Interviewer: The target is an Asp23/Gls24 family envelope stress response protein from Allobranchiibius: MSGQSVQVLTPGARNGPQRVEVIAQAVLATPGVQGLHAGKEHVVTYLPTRQVRGIREVEYGYDVHVVLARDCHLLLTVEAIRAAVQALAPGRVDVTVENVTARRRASSR

The starting antibody Fv, numbered sequentially along each chain, is: VH: QVQLQESGPGLVKPSETLSLTCTVSGGSISDRSAYWTWIRQSPGKGLEWIGHINSDEYTRYNPSLKSRLTISIDTSKTQFSLKLSSVTAADTAIYYCVRLNARNNTEIWGQGTMVTVSS VL: DIQMTQSPSSLSASVGDRVTITCQASQDVSGQLNWYQQKPGKAPKLLIYDADNLQTGVPSRFSGSGSGTDFTFTISSLQPEDIATYFCQHHRSFPVAFGGGTKVEIK

Modelled complex:
């Protein structure tokens, strides 16, 4: 809170990260998660300049729809997703696995 | 290579607290994909999942044991532990610590330690 | 909670025989079922994960099949070192649960 210098916002600058966007990044960083997916129910959160697929705030929590790597442990990966979301936003977390696909080649460290 | 070793008293009196430690060697306990797990095996109930903890201290417990159970992790000592309060003869078992991996299906098991609950 | 019923509880077979063990789940576990081998005095060892995937380093004579509630584990040609108790385990939901085991002996 304290310790940040006074900043003048520039024209076109975004507001700080939305909680949904922060949650999406935490979910995508979870081992075994291939991606987020809107699914048949069109789970999408719309932000000013983009959309976040696969995450929607609901009453007292979040719906999270994911694609998992084929070789992951499904139950433990879902457990890790819940833990990551609950660390950021305590409450209900409903995880739906939309698809299981071949593990993407890791290219970054 | 990661290795796991259970330690603790082999004999516990009824109504007391069973306390076990799993020492992890040859690898990191801070791996975000690892689930540090307790499983026990008894003649009466066979193999039974007790619960787990990850490096962020997120826990999950078997509902049958939850009211008596605490699983903890100490990253500085490379250890995780089990406390089960108010034990009875039904808690007599071989206790295993296990590393499960969310990213893949590898498992590493300790050798197991026998715990007897008896007067 | 999901229960696993494993059969038979024990069997005897000759070296070279085909051995078949079954597990039935009380609810649909999809393909989230593992098979373990436990030799006397040792911890269980994962042989097959997610119904039909052979774990690294496990001999190809071991195999699994099934989905939903009915699962089969097969040893195509029993060897003396396969004397053990075999367990199935679902990981569909918490708590995860094991079958009662099948003790395999040589005649």

Designer: All structures and binding changes here are computed predictions, not measurements.

Interviewer: The first round is VH R103L with VL F94Y. The arginine rests on target P31, the phenylalanine on target L75 and E79. What happens?

Designer: The ranking holds level. Both replacements keep those contacts and the tyrosine hydrogen-bonds to E79, but VH Y35 and A102 lose hydrogen bonds, perhaps offsetting that gain.

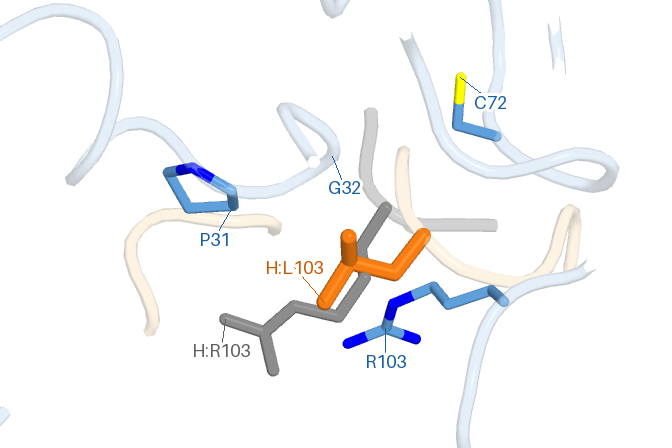
VH R103L near target P31 and R103, with the old side chain gray, the new orange and target residues blue. In every panel, a dashed line is a polar contact in that particular model; a bond that most other predictions lack is treated as absent in the text.

Interviewer: What about VH D56N, where the aspartate has no steady contact?

Designer: It is computed to be neutral. The asparagine makes no lasting contact either.

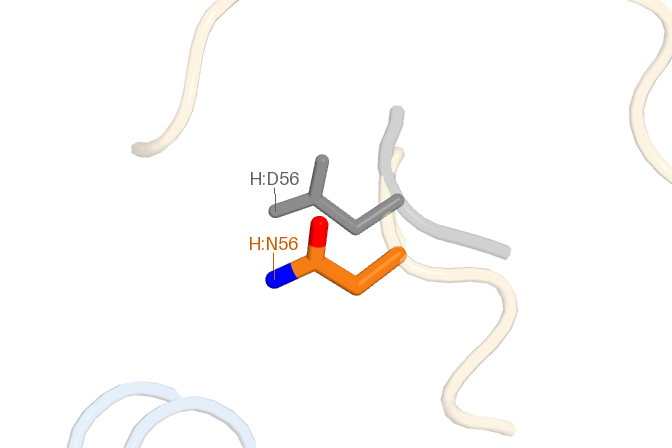
VH D56N, with no target residue close enough to draw.

Interviewer: And VH S33R/R103G? Both original residues lie against target P31.

Designer: The pair ranks about the same. The new arginine keeps that contact, while the glycine trades it for a backbone hydrogen bond to the target's R103.

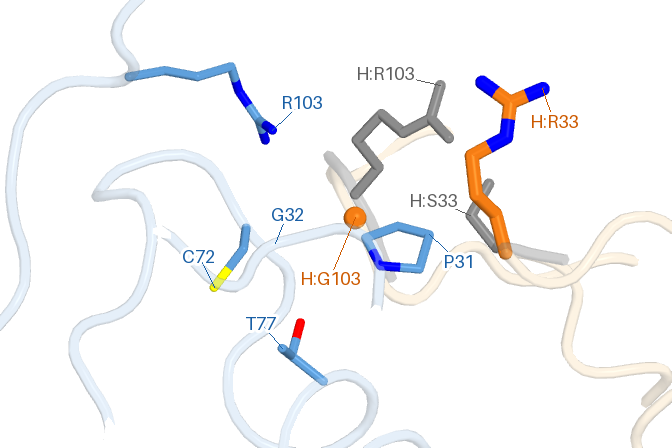
VH S33R/R103G beside target P31, G32 and R103.

Interviewer: Suppose VH R103G instead accompanies VL Q32A, whose glutamine grazes target L74 and L75?

Designer: No real change. The glycine's bond recurs and VL F94 reaches target L76, but the alanine loses touch, and VH H52 and Y58 loosen around target E79.

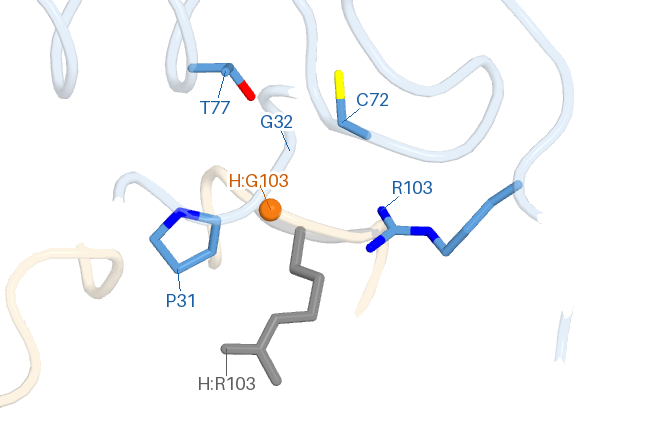
VH R103G near target P31 and R103.

Interviewer: How does VL F94V fare, replacing the ring against target L75 and E79?

Designer: It ranks lower. Valine only brushes L75 and no longer meets E79, probably being too short to cover this stretch of helix.

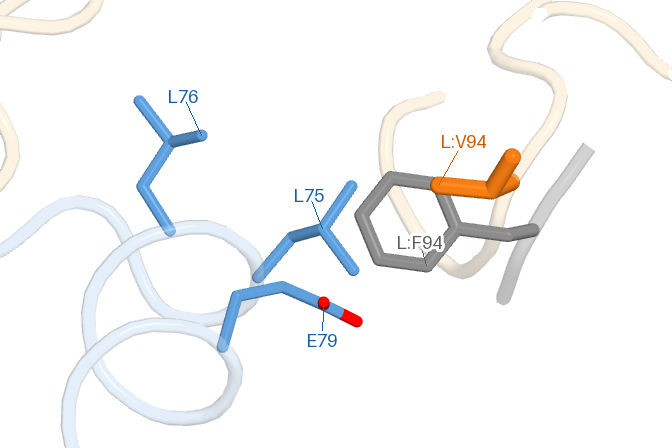
VL F94V facing target L75, L76 and E79.

Interviewer: Next is VH R103S with VL H91T. The old residues contact target P31 and H73, respectively.

Designer: This is computed to be favorable and becomes the working design. Both contacts survive, and the serine adds a backbone hydrogen bond to target R103. VH N105 shifts its backbone bond from target D71 to C72 and settles against H73, while VL Y49 meets D71. Smaller side chains may let this target loop nestle closer, but neither substitution can be credited alone.

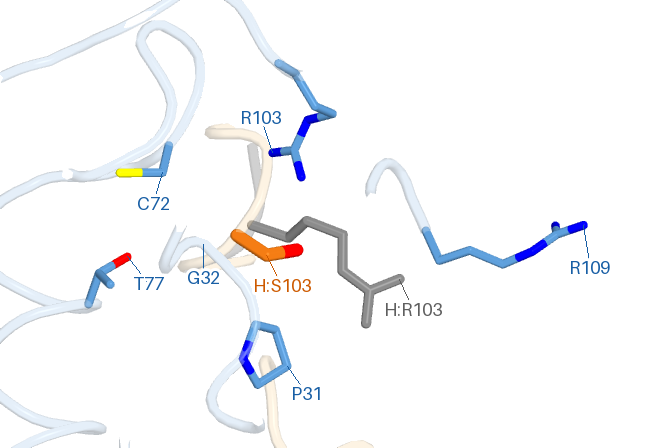
VH R103S near target P31, C72 and R103.

Interviewer: On that background, what of VL R92I/F94L? The arginine skims target L75; the phenylalanine now covers L75, L76 and E79.

Designer: The result is computed to be unfavorable. Isoleucine still only skims L75, leucine misses L76, and VH R60 stops packing against E79. Losing the ring is a plausible cause, given the valine result, though the isoleucine may contribute.

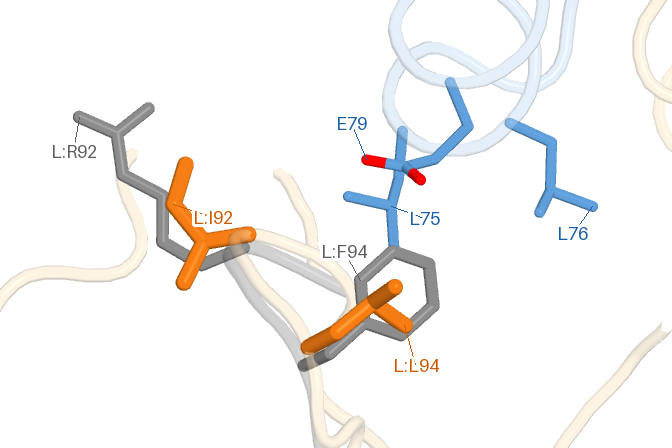
VL R92I/F94L beside target L75, L76 and E79.

Interviewer: VH H52 lightly touches target L76 and E79 at this stage. What does H52R do?

Designer: It ranks far lower, and no reliable binding pose emerges. Arginine could in principle pair with glutamate, but it may be too long here, and VH R60 already supplies a positive partner for E79.

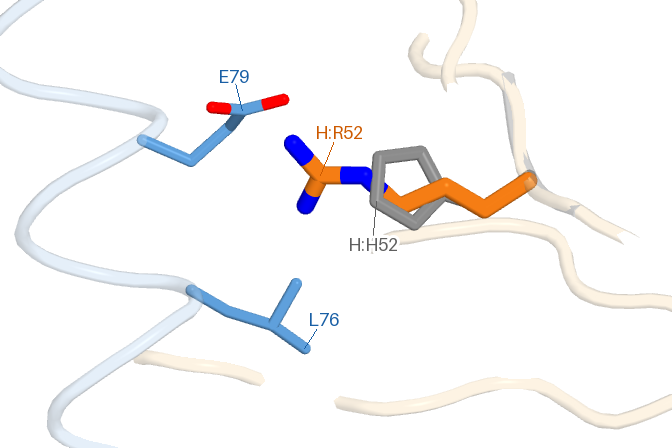
VH H52R overlaid on the working design's pose, near target L76 and E79.

Interviewer: Then VH Y35F. The tyrosine lies against target L76, E79 and A80, hydrogen-bonding to the A80 backbone.

Designer: That ranks higher, so the working design takes it on. Phenylalanine gives up the bond but keeps the packing. VH H52 and Y58 close in on E79, and Y58 also on target R82, although VL Y49 leaves D71. A partly buried hydroxyl may have cost more than its bond repaid.

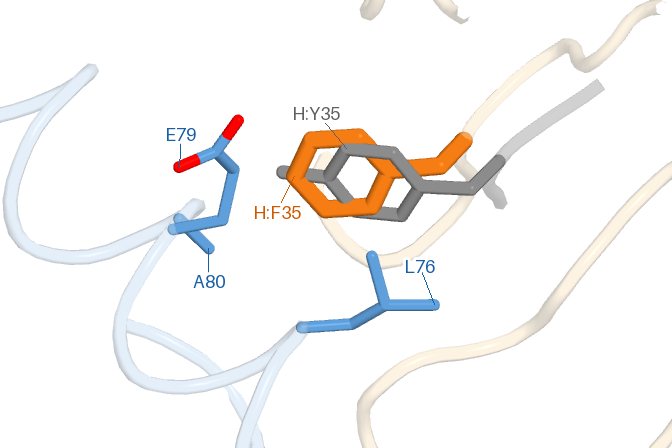
VH Y35F against target L76, E79 and A80.

Interviewer: And VH F35R, at that same site on L76, E79 and A80?

Designer: It is computed to be strongly unfavorable, with no dependable pose. Burying a charge against leucine and alanine is probably costly, even with glutamate nearby.

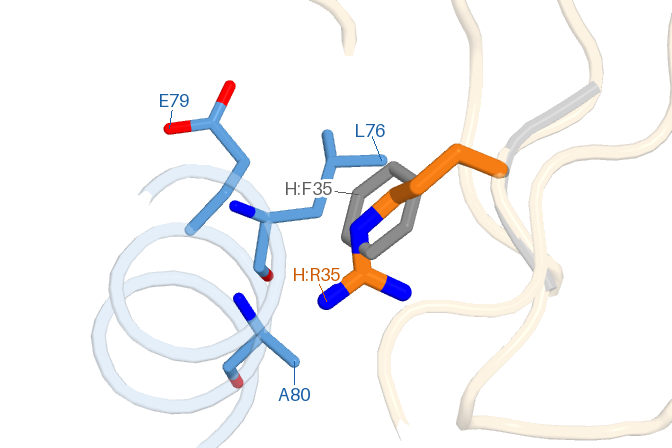
VH F35R overlaid on the working design's pose, near target L76, E79 and A80.

Interviewer: How about VH D56N on the current background, where the aspartate still lacks a steady contact?

Designer: The ranking stays put. Asparagine just grazes target A83 and A84, apparently too lightly to matter.

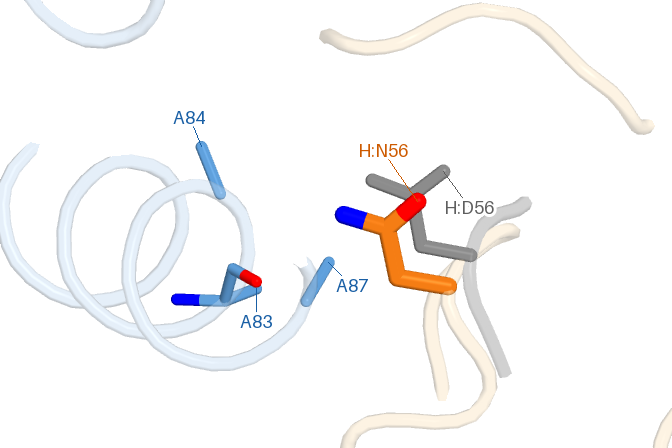
VH D56N near target A83, A84 and A87.

Interviewer: VH N105 hydrogen-bonds to the backbone of target D71 and C72 and leans on H73. What follows from N105H?

Designer: An even result. Histidine preserves those interactions and adds packing on C72, while VH S103 loses its bond to target R103. Either polar side chain seems to suit this loop.

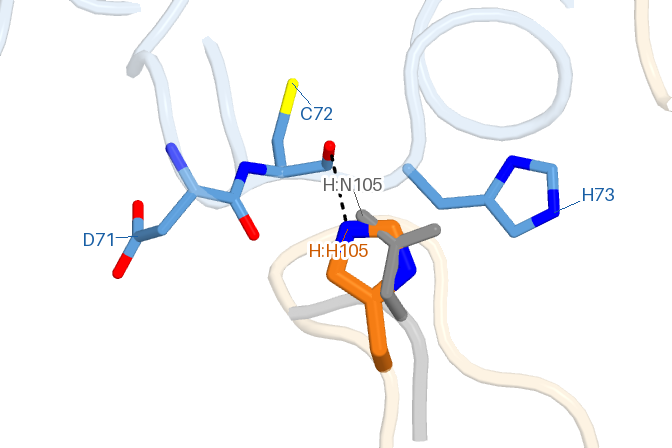
VH N105H beside target D71, C72 and H73.

Interviewer: And its neighbor, VH N104S? That asparagine brushes target D71 and C72.

Designer: It too is computed to be neutral. Serine brushes the same residues, suggesting a peripheral position.

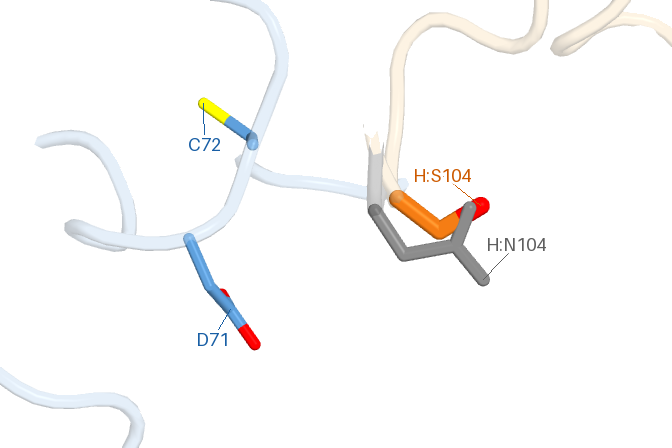
VH N104S near target D71 and C72.

Interviewer: What about VH N54Y, where the asparagine makes slight contact with target A83?

Designer: It ranks much lower, and the complex has no trustworthy pose. That faint contact doesn't explain the drop; possibly the ring crowds the helix or distorts CDR-H2.

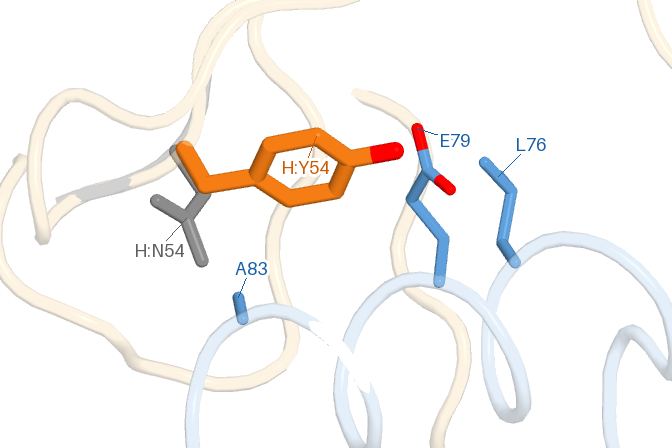
VH N54Y overlaid on the working design's pose, near target L76, E79 and A83.

Interviewer: Now VH N54Y/N105H, changing the residues beside target A83 and the D71–H73 loop together?

Designer: The combination is computed to be very unfavorable, again without a settled pose. Since N105H alone is neutral, the tyrosine is the likely cause.

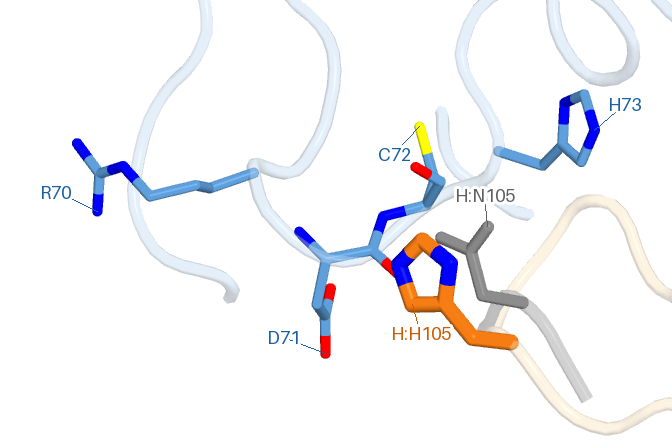
VH N105H overlaid on the working design's pose, near target R70 through H73.

Interviewer: VL S93 sits at the edge of target L75. Does S93G change anything?

Designer: The design ranks much as before. Glycine keeps the glancing contact, so the serine side chain appears dispensable.

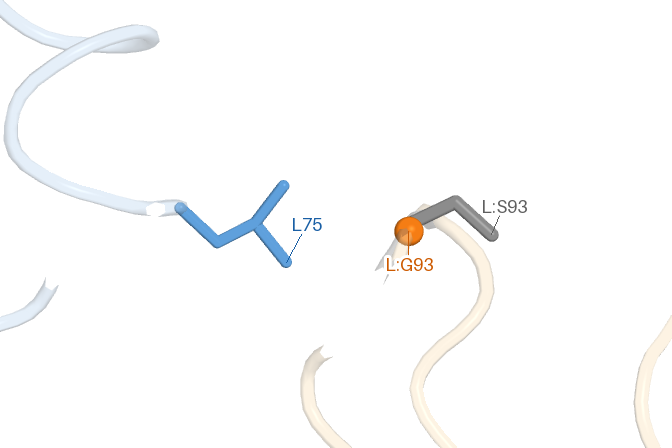
VL S93G near target L75.

Interviewer: What about VH N104S/N105H? The first asparagine grazes target D71 and C72; the second bonds to their backbone and meets H73.

Designer: Together they rank level with the working design. Serine now skims H73, and histidine packs against C72 and H73, retaining the bond to C72 but not D71. VH A102 gains packing on target T77, with no net benefit.

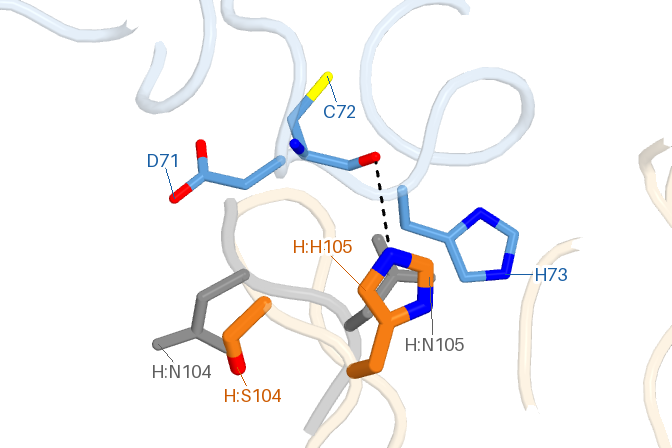
VH N104S/N105H beside target D71, C72 and H73.

Interviewer: And VH N101G, where the asparagine lightly touches target H73?

Designer: It is computed to be about equivalent. Glycine grazes H73 and L76, and VH Y58 gains a hydrogen bond to E79. Meanwhile VH A102, S103 and N105 each shed an interaction, so gains and losses may cancel.

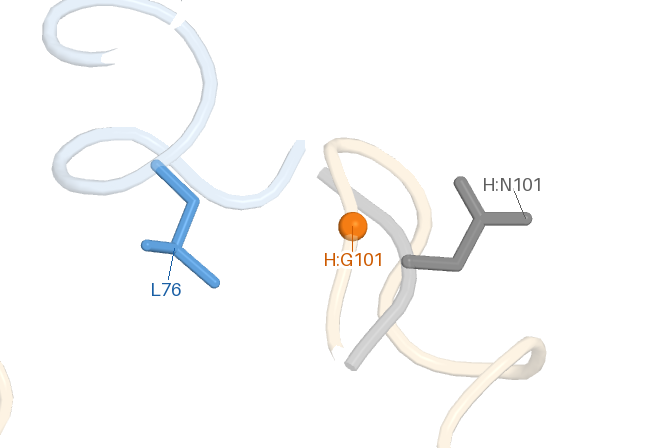
VH N101G near target L76.

Interviewer: Which design comes out best overall?

Designer: The one carrying VH Y35F/R103S and VL H91T. It ranks higher than the start, with a confidently predicted interface: VH: QVQLQESGPGLVKPSETLSLTCTVSGGSISDRSAFWTWIRQSPGKGLEWIGHINSDEYTRYNPSLKSRLTISIDTSKTQFSLKLSSVTAADTAIYYCVRLNASNNTEIWGQGTMVTVSS VL: DIQMTQSPSSLSASVGDRVTITCQASQDVSGQLNWYQQKPGKAPKLLIYDADNLQTGVPSRFSGSGSGTDFTFTISSLQPEDIATYFCQHTRSFPVAFGGGTKVEIK

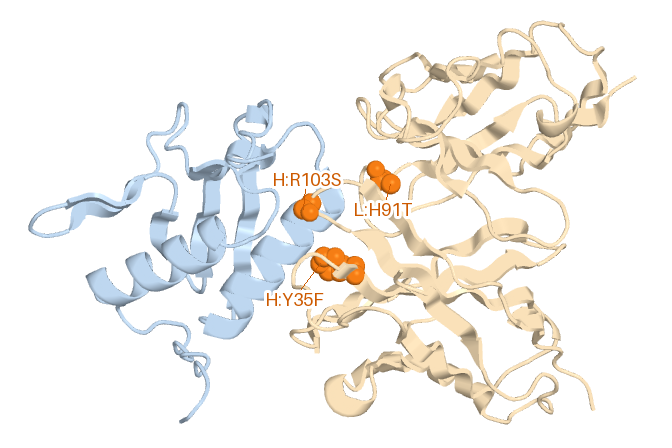
The final complex, target pale blue and binder pale orange, with side chains that differ from the start as orange spheres.

Interviewer: So what does this target want from a binder?

Designer: The predictions favor aromatic rings against the target helix bearing L75, L76, E79 and A80. Phenylalanine does best among the residues tried at VH 35, and VL 94 prefers a ring to valine and probably to leucine. VH L100 and A102 add nonpolar cover for L76. Target E79 takes a hydrogen bond from VH H52 and a salt bridge from VH R60, with VH Y58 lying alongside.

At the target's D71–H73 loop, they favor backbone hydrogen bonds, made by VH A102 and by asparagine or histidine at VH 105. Serine at VH 103 and threonine at VL 91 are favored as a pair. Marginal positions such as VH 56, VH 104 and VL 93 tolerate the small changes tried but gain nothing. The substitutions to avoid are arginine at VH 35 or 52, despite the nearby glutamate, and tyrosine at VH 54.